The starting design is a 125-residue nanobody that sits with all three binding loops against helices of a transcriptional regulator from Devosiaceae. Every structure and outcome here is a computed prediction, untested by experiment.

Target sequence, possibly a single domain: MTPDFTPPELDQLLHQPTRTRIVAYLAARQEASFSELKRVLQLSDGNLKSHLQKLENAAYLQSHQLGGDGRPQSIYRLSKKGHAALVDYVKQLQVLMPTADLASEQHLSRPLAPKPTN

Starting nanobody: DVQLVESGGGLVQPGGSLRLSCAASGRTIIFDPNGWFRQAPGKAREFVVAILLGVTFKDAVSLEGRFTISRDNAKNTVYLQINSLRPEDTAVYYCASKSLKGSITVDEAEPYDYWGQGTLVTVSS

Predicted complex (target, then binder):
Amino acid sequence: MTPDFTPPELDQLLHQPTRTRIVAYLAARQEASFSELKRVLQLSDGNLKSHLQKLENAAYLQSHQLGGDGRPQSIYRLSKKGHAALVDYVKQLQVLMPTADLASEQHLSRPLAPKPTN
Amino acid sequence: DVQLVESGGGLVQPGGSLRLSCAASGRTIIFDPNGWFRQAPGKAREFVVAILLGVTFKDAVSLEGRFTISRDNAKNTVYLQINSLRPEDTAVYYCASKSLKGSITVDEAEPYDYWGQGTLVTVSS
Repeated sequence: MTPDFTPPELDQLLHQPTRTRIVAYLAARQEASFSELKRVLQLSDGNLKSHLQKLENAAYLQSHQLGGDGRPQSIYRLSKKGHAALVDYVKQLQVLMPTADLASEQHLSRPLAPKPTN
Repeated sequence: DVQLVESGGGLVQPGGSLRLSCAASGRTIIFDPNGWFRQAPGKAREFVVAILLGVTFKDAVSLEGRFTISRDNAKNTVYLQINSLRPEDTAVYYCASKSLKGSITVDEAEPYDYWGQGTLVTVSS
């Protein structure tokens, strides 16, 4: 690579395993309650609450309170900003990783590679 | 050239286990959504399980935890562990991957860009 290439910088909010997983889950499920996120991610209440607050403060998430039952339940979803940030974050990860895989694959096999299909 | 190659299918007895493999080449797939689908004879293709960034997505009610997706990042490979096999699990199993897109839907077949040719799992009764 030439010296004028600058690698992409990773999103500091998303480059944390718990927050990555929260955002990935919401992107795939569209919305989830606090209880669902806690169950899926196997987190303590305090840990999950802390990460959700950081994401919400950055406007990556939106929340709504459900209903007047005894314990109000917060429902979370990605904002447009959060969705775009996840897409960009994954693109940045792919830029950083594929060089190692491609180099290793080329040395271990001399494939007569099939043509790509579009 | 992105290729997905499934392996590990075969004939098993009820109650047995299999591990299916999906080896990828031409692209690093471990940061993409990766899914397993199956199609039994005469049935529509159905979603089994997917993984995105360390989060697993499955039809929990219908599968009751018998299907587990995992990855080996160093091998660029995705696995499907199938336990407690039943005759109704007989199907062709497909692995699928999609490049990053604006919409990240993991449990529908149409958004997936890359598909393996499938591996047949037969559970004898």

Residues are numbered sequentially along each chain, not by an antibody scheme. In the binder's CDR1, Phe31 rests on target Leu93, Gln94 and Met97, while Asp32 hydrogen-bonds to Gln94. In CDR2, Leu52, Leu53, Val55 and Phe57 cover the target helix between Thr20 and Arg29. In CDR3, Leu100 meets target Val87, Val90 and Lys91, Ile104 meets Ala27 and Leu86, and Val106 meets Ala28. Each variant is made from and compared with the parent sequence, meaning the best design so far.

## L53I

What happens when Leu53 in CDR2 becomes its isomer, isoleucine?

Result: L53I is a much poorer predicted binder and is dropped. Leu53 lies against target Thr20 and Ala24, whereas the variant cannot be placed reliably. Size and hydrophobicity hardly change, so shape may matter: isoleucine branches nearer the backbone and could crowd the loop.

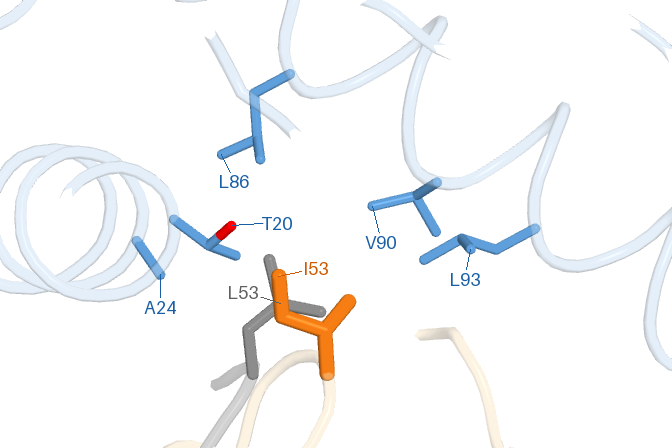
L53I, with the old side chain in gray, the new one in orange and target residues, including Thr20 and Ala24, in blue. Only one of the repeated predictions is pictured each time, with dashes for its possible hydrogen bonds; only those that persist from model to model count as bonds in the text.

## T28I and L100A

How does T28I in CDR1 fare alongside L100A in CDR3?

Result: The pair brings a large predicted loss, and the parent sequence stands. Binder Thr28 only grazes target Gln94 and Pro98, while Leu100 covers Val87, Val90 and Lys91. The variant has no dependable pose. Alanine may leave that patch underfilled, but either replacement could be responsible.

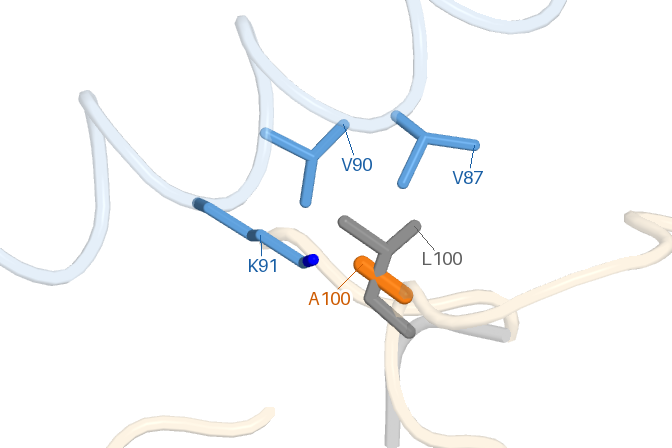
L100A beside target Val87, Val90 and Lys91.

## L52F

What does an aromatic ring do in place of Leu52 in CDR2?

Result: Predicted affinity is higher, and L52F is carried forward. Leucine touches only target Ala24, while phenylalanine, in a shifted pose, also reaches Leu86 and Val90. The larger ring probably fills more of the hydrophobic surface where the two target helices meet.

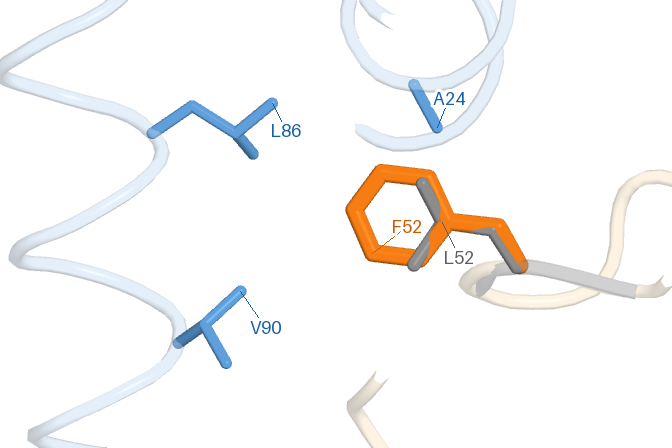
L52F with target Ala24, Leu86 and Val90.

## F52G and T105A

What follows from combining F52G in CDR2 with T105A in CDR3?

Result: This variant scores far below the parent sequence and is set aside. No reliable pose remains. Glycine removes the ring lying on target Ala24, Leu86 and Val90, whereas binder Thr105 merely brushes Ala27, Ala28 and Gln30. Losing the ring is the likelier cause, though the replacements are not tested separately.

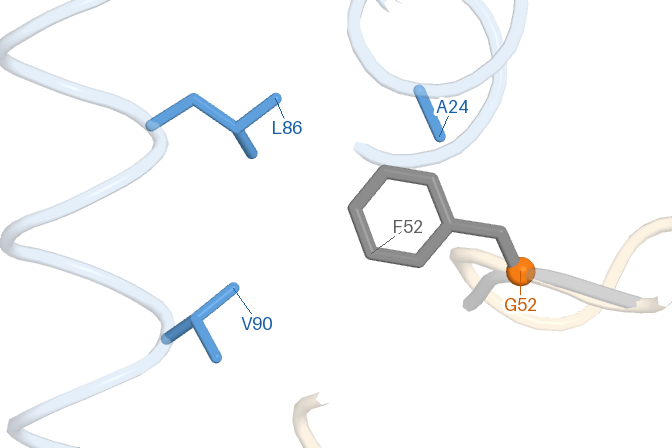
F52G laid onto the earlier pose, near target Ala24, Leu86 and Val90.

## K101R and S103G

How does the design respond to K101R and S103G, both in CDR3?

Result: It is a better predicted binder, and both replacements join the parent sequence. Neither position holds a steady target contact before or after. The pose moves and binder Lys58 loses its backbone hydrogen bond to target Arg29, so the contacts do not explain the gain. A change in the loop's preferred shape is one possibility.

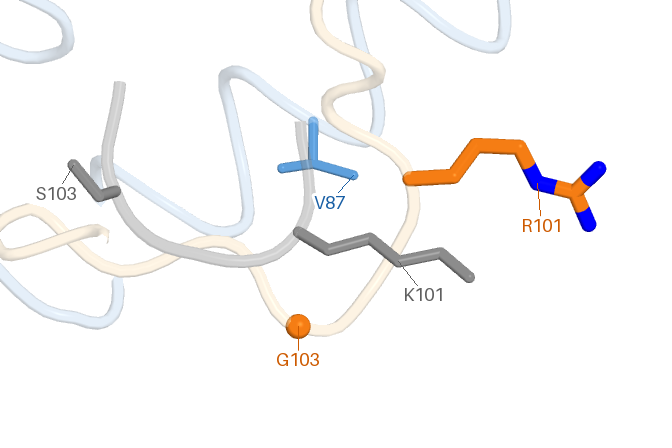
S103G and K101R near target Val87, with the old binder laid onto the new pose.

## F52Y

What if Phe52 in CDR2 acquires a hydroxyl group as tyrosine?

Result: Predicted affinity is far lower with F52Y, so phenylalanine stays. In the parent sequence the ring now contacts target Ala24 and Leu86, but the variant finds no convincing placement. The hydroxyl may be too bulky here, or may be buried without a hydrogen-bond partner.

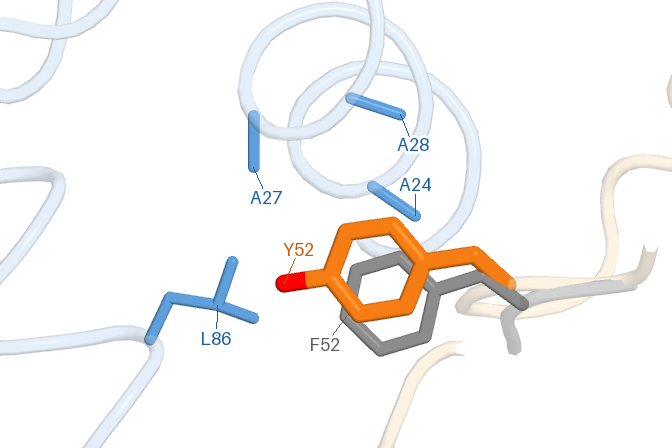
F52Y laid onto the earlier pose, among target Ala24, Ala27, Ala28 and Leu86.

## F57Y

How does the same replacement play out at Phe57, further along CDR2?

Result: F57Y gives a large predicted loss and is not kept. Tyrosine retains the contacts with target Tyr25, Ala28 and Arg29 and adds hydrogen bonds to the backbone of Ala24 and Tyr25. As the pose shifts, binder Ile104 gains target Leu86, but binder Thr28 loses its backbone hydrogen bond to Gln94 and binder Asn76 leaves Thr99. The new bonds may come at the expense of fit elsewhere.

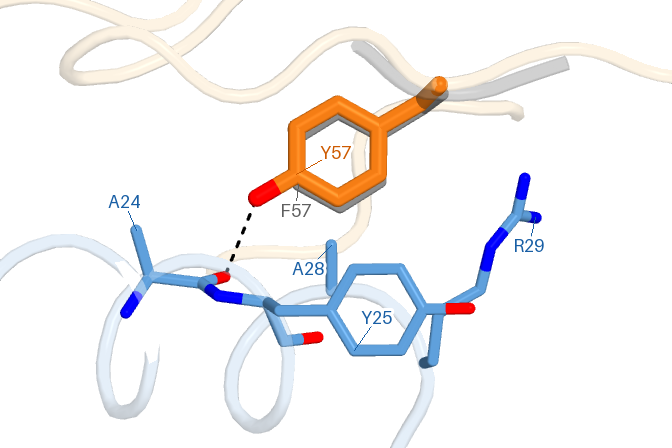
F57Y with target Ala24, Tyr25, Ala28 and Arg29, the old binder laid onto the new pose.

## L53I and V55L

What comes of pairing L53I with its CDR2 neighbour V55L?

Result: The variant is a far poorer predicted binder, and neither replacement is adopted. In the parent sequence, Leu53 meets target Thr20 and Ala24, and Val55 meets Arg21, Tyr25 and Leu41. The variant's position is uncertain. Since L53I alone did similar harm earlier, it may suffice here, leaving the effect of V55L unknown.

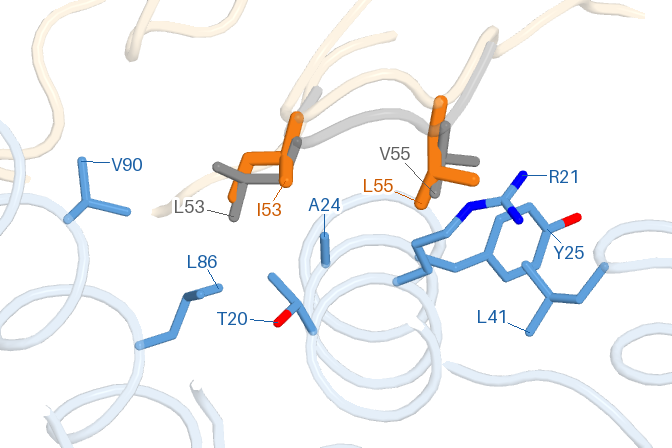
L53I and V55L with target residues including Thr20, Arg21, Ala24, Tyr25 and Leu41.

## G54Y

What is the effect of giving Gly54 in CDR2 a tyrosine side chain?

Result: G54Y scores far below the parent sequence, which keeps its glycine. Gly54 scarcely reaches target Arg21, while tyrosine lies against both Thr20 and Arg21. However, the binder moves and its Asp32 loses the hydrogen bond to target Gln94. The loop may need glycine's small size or backbone freedom.

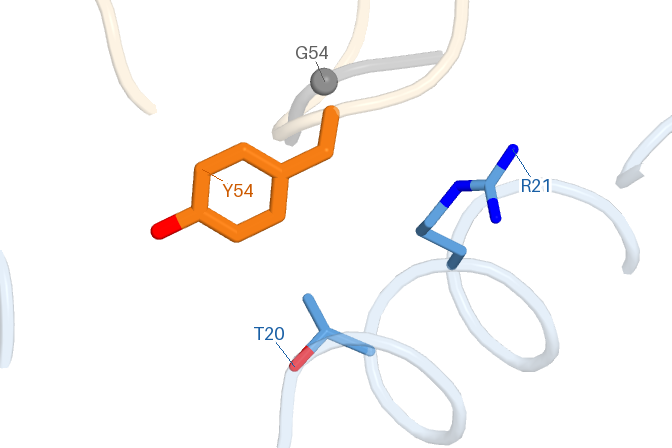
G54Y next to target Thr20 and Arg21.

## T28F

How does phenylalanine compare with threonine at position 28 in CDR1?

Result: T28F lowers predicted affinity and is left behind. The backbone hydrogen bond to target Gln94 survives, and the side chain trades target Thr99 for Met97, Pro98 and Ala100. In the altered pose, binder Asp32 no longer bonds to Gln94 and binder Asn76 parts from Thr99, which may outweigh the added packing.

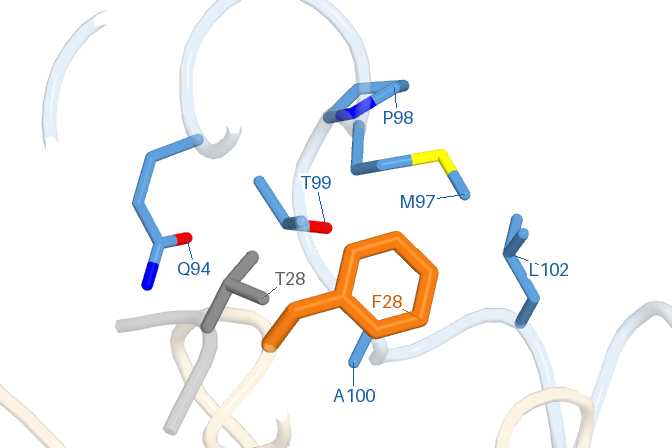
T28F with target residues including Gln94, Met97, Pro98, Thr99 and Ala100.

## F31L and D32G

What happens when adjacent CDR1 residues change together, as F31L and D32G?

Result: This is a predicted loss, so the parent sequence is unchanged. Leucine keeps target Leu93 and Gln94 but exchanges Met97 for Val90, and glycine gives up aspartate's hydrogen bond to Gln94. The pose shifts, and binder Thr28 and Asn76 lose their links to target Gln94 and Thr99. Losing both bonds to Gln94 plausibly matters, but neither replacement can be singled out.

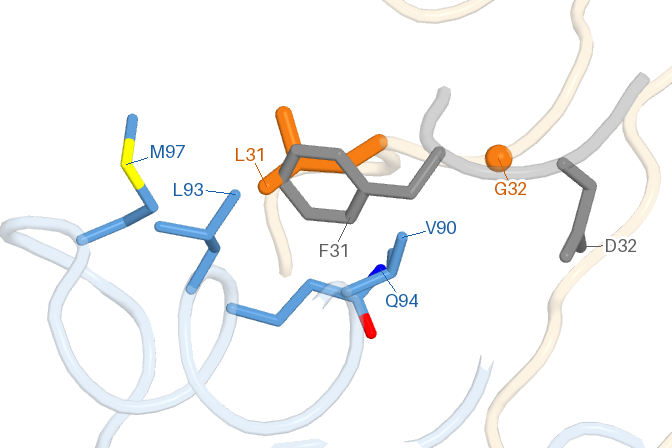
F31L and D32G beside target Val90, Leu93, Gln94 and Met97.

## L100V

What does shortening Leu100 in CDR3 to valine do?

Result: L100V scores above the parent sequence and is carried forward. Both side chains rest on target Val87 and Val90, so the contacts offer no clear reason. Valine has fewer rotatable bonds and may cover the same hydrophobic patch with less freedom to lose on binding.

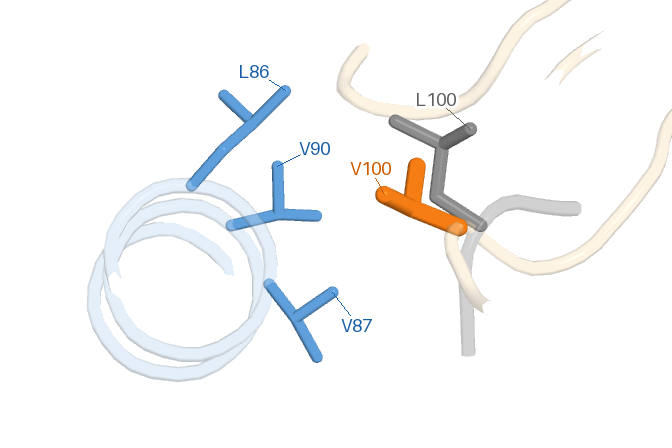
L100V with target Leu86, Val87 and Val90.

## F57I

How does aliphatic isoleucine fare in place of Phe57 in CDR2?

Result: F57I is a poorer predicted binder and is discarded. Isoleucine touches the same target residues, Tyr25, Ala28 and Arg29, but the pose changes. Binder Lys58 regains its backbone hydrogen bond to Arg29, while binder Asp32 loses its bond to Gln94. Given that tyrosine also scores lower, this site seems to prefer a flat ring without a polar tip.

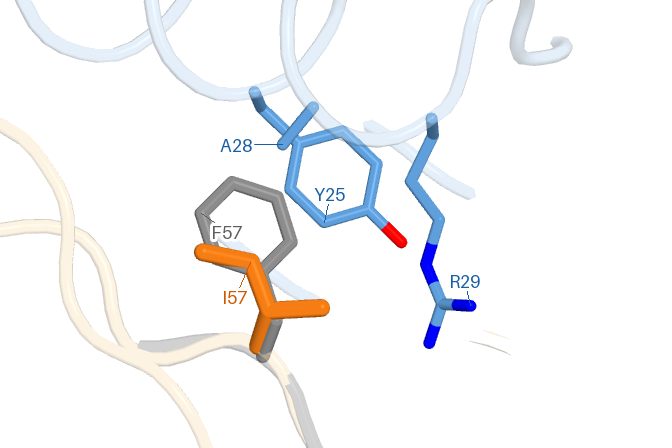
F57I against target Tyr25, Ala28 and Arg29, with the old binder laid onto the new pose.

## I29S and G102P

What do I29S in CDR1 and G102P in CDR3 do together?

Result: Predicted affinity is much lower, and the pair is rejected. In the parent sequence, Ile29 has no lasting target contact, while the backbone of Gly102 hydrogen-bonds to target His83. The variant yields no trustworthy pose, and this comparison alone cannot divide the effect between the two loops.

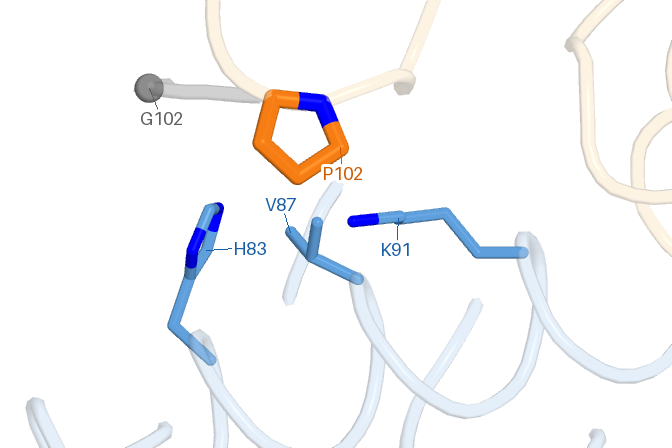
G102P laid onto the earlier pose, near target His83, Val87 and Lys91.

## I29S

How does I29S behave on its own?

Result: It causes a large predicted loss, so Ile29 remains. Serine touches and hydrogen-bonds to target Gln94, where isoleucine has no steady contact, and the pose shifts. The new contact does not account for the loss. Isoleucine may support CDR1 from within, a role that a small polar residue would fill poorly.

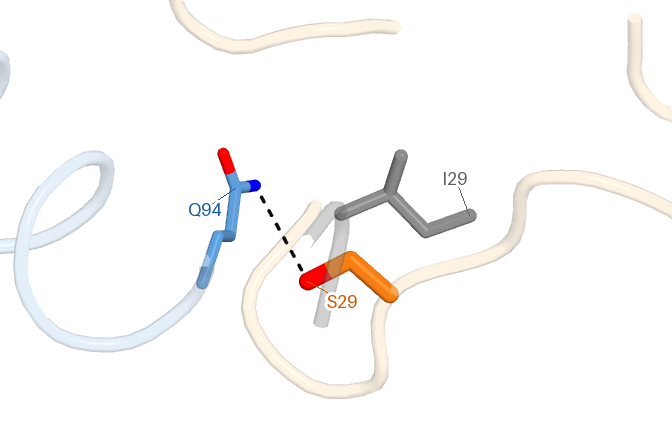
I29S beside target Gln94.

## G102P

How does G102P behave on its own?

Result: It scores below the parent sequence and is not kept, though the loss is smaller than with I29S. Proline contacts target Val87, but glycine's backbone hydrogen bond to His83 disappears. Proline restricts the backbone and lacks an amide hydrogen, either of which could explain the missing bond.

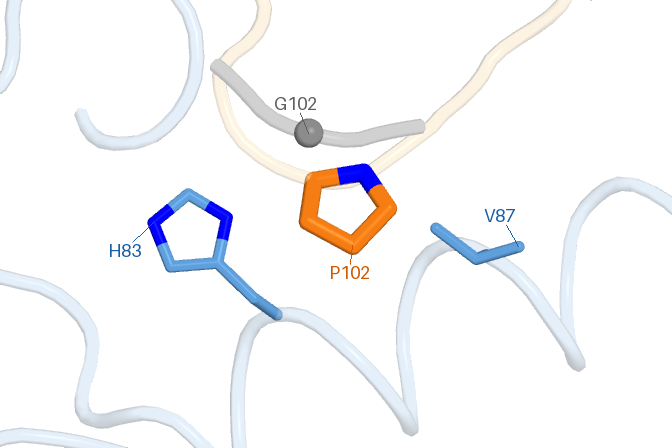
G102P with target His83 and Val87.

## The final design

The best design carries L52F, L100V, K101R and S103G. It is a far better predicted binder than the starting nanobody, and its interface is modelled with confidence.

Final sequence: DVQLVESGGGLVQPGGSLRLSCAASGRTIIFDPNGWFRQAPGKAREFVVAIFLGVTFKDAVSLEGRFTISRDNAKNTVYLQINSLRPEDTAVYYCASKSVRGGITVDEAEPYDYWGQGTLVTVSS

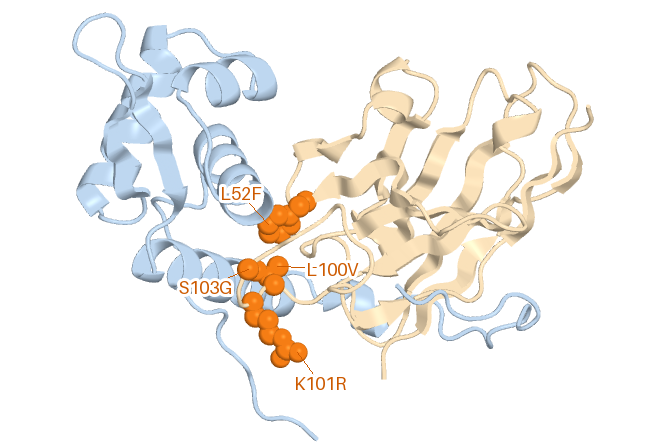
The final complex, with the target in pale blue, the binder in pale orange and side chains that differ from the start as orange spheres.

## What does this target want from a binder?

The predictions favor closely fitted hydrophobic side chains across two target helices. In CDR2, that means Phe52 on target Ala24 and Leu86, Leu53 on Thr20 and Ala24, and Phe57 on Tyr25, Ala28 and Arg29. In CDR3, compact Val100 suits target Val87 and Val90. Binder Phe31, Val55, Ile104 and Val106 complete the packing, though none is tested alone.

Polar contacts accompany this core. Binder Asp32 and the Thr28 backbone hydrogen-bond to target Gln94, the Gly102 backbone bonds to target His83, and binder Asp107 forms a salt bridge with target Arg29. The predictions also favor keeping binder Ile29, Gly54 and the Arg101 and Gly103 pair, which may help shape the loops.

They disfavor tyrosine at binder positions 52, 54 and 57, isoleucine at 53 and 57, phenylalanine at 28, serine at 29 and proline at 102. Several poorer variants add local contacts while losing a hydrogen bond to target Gln94, so a new contact is best judged by what happens to the whole interface.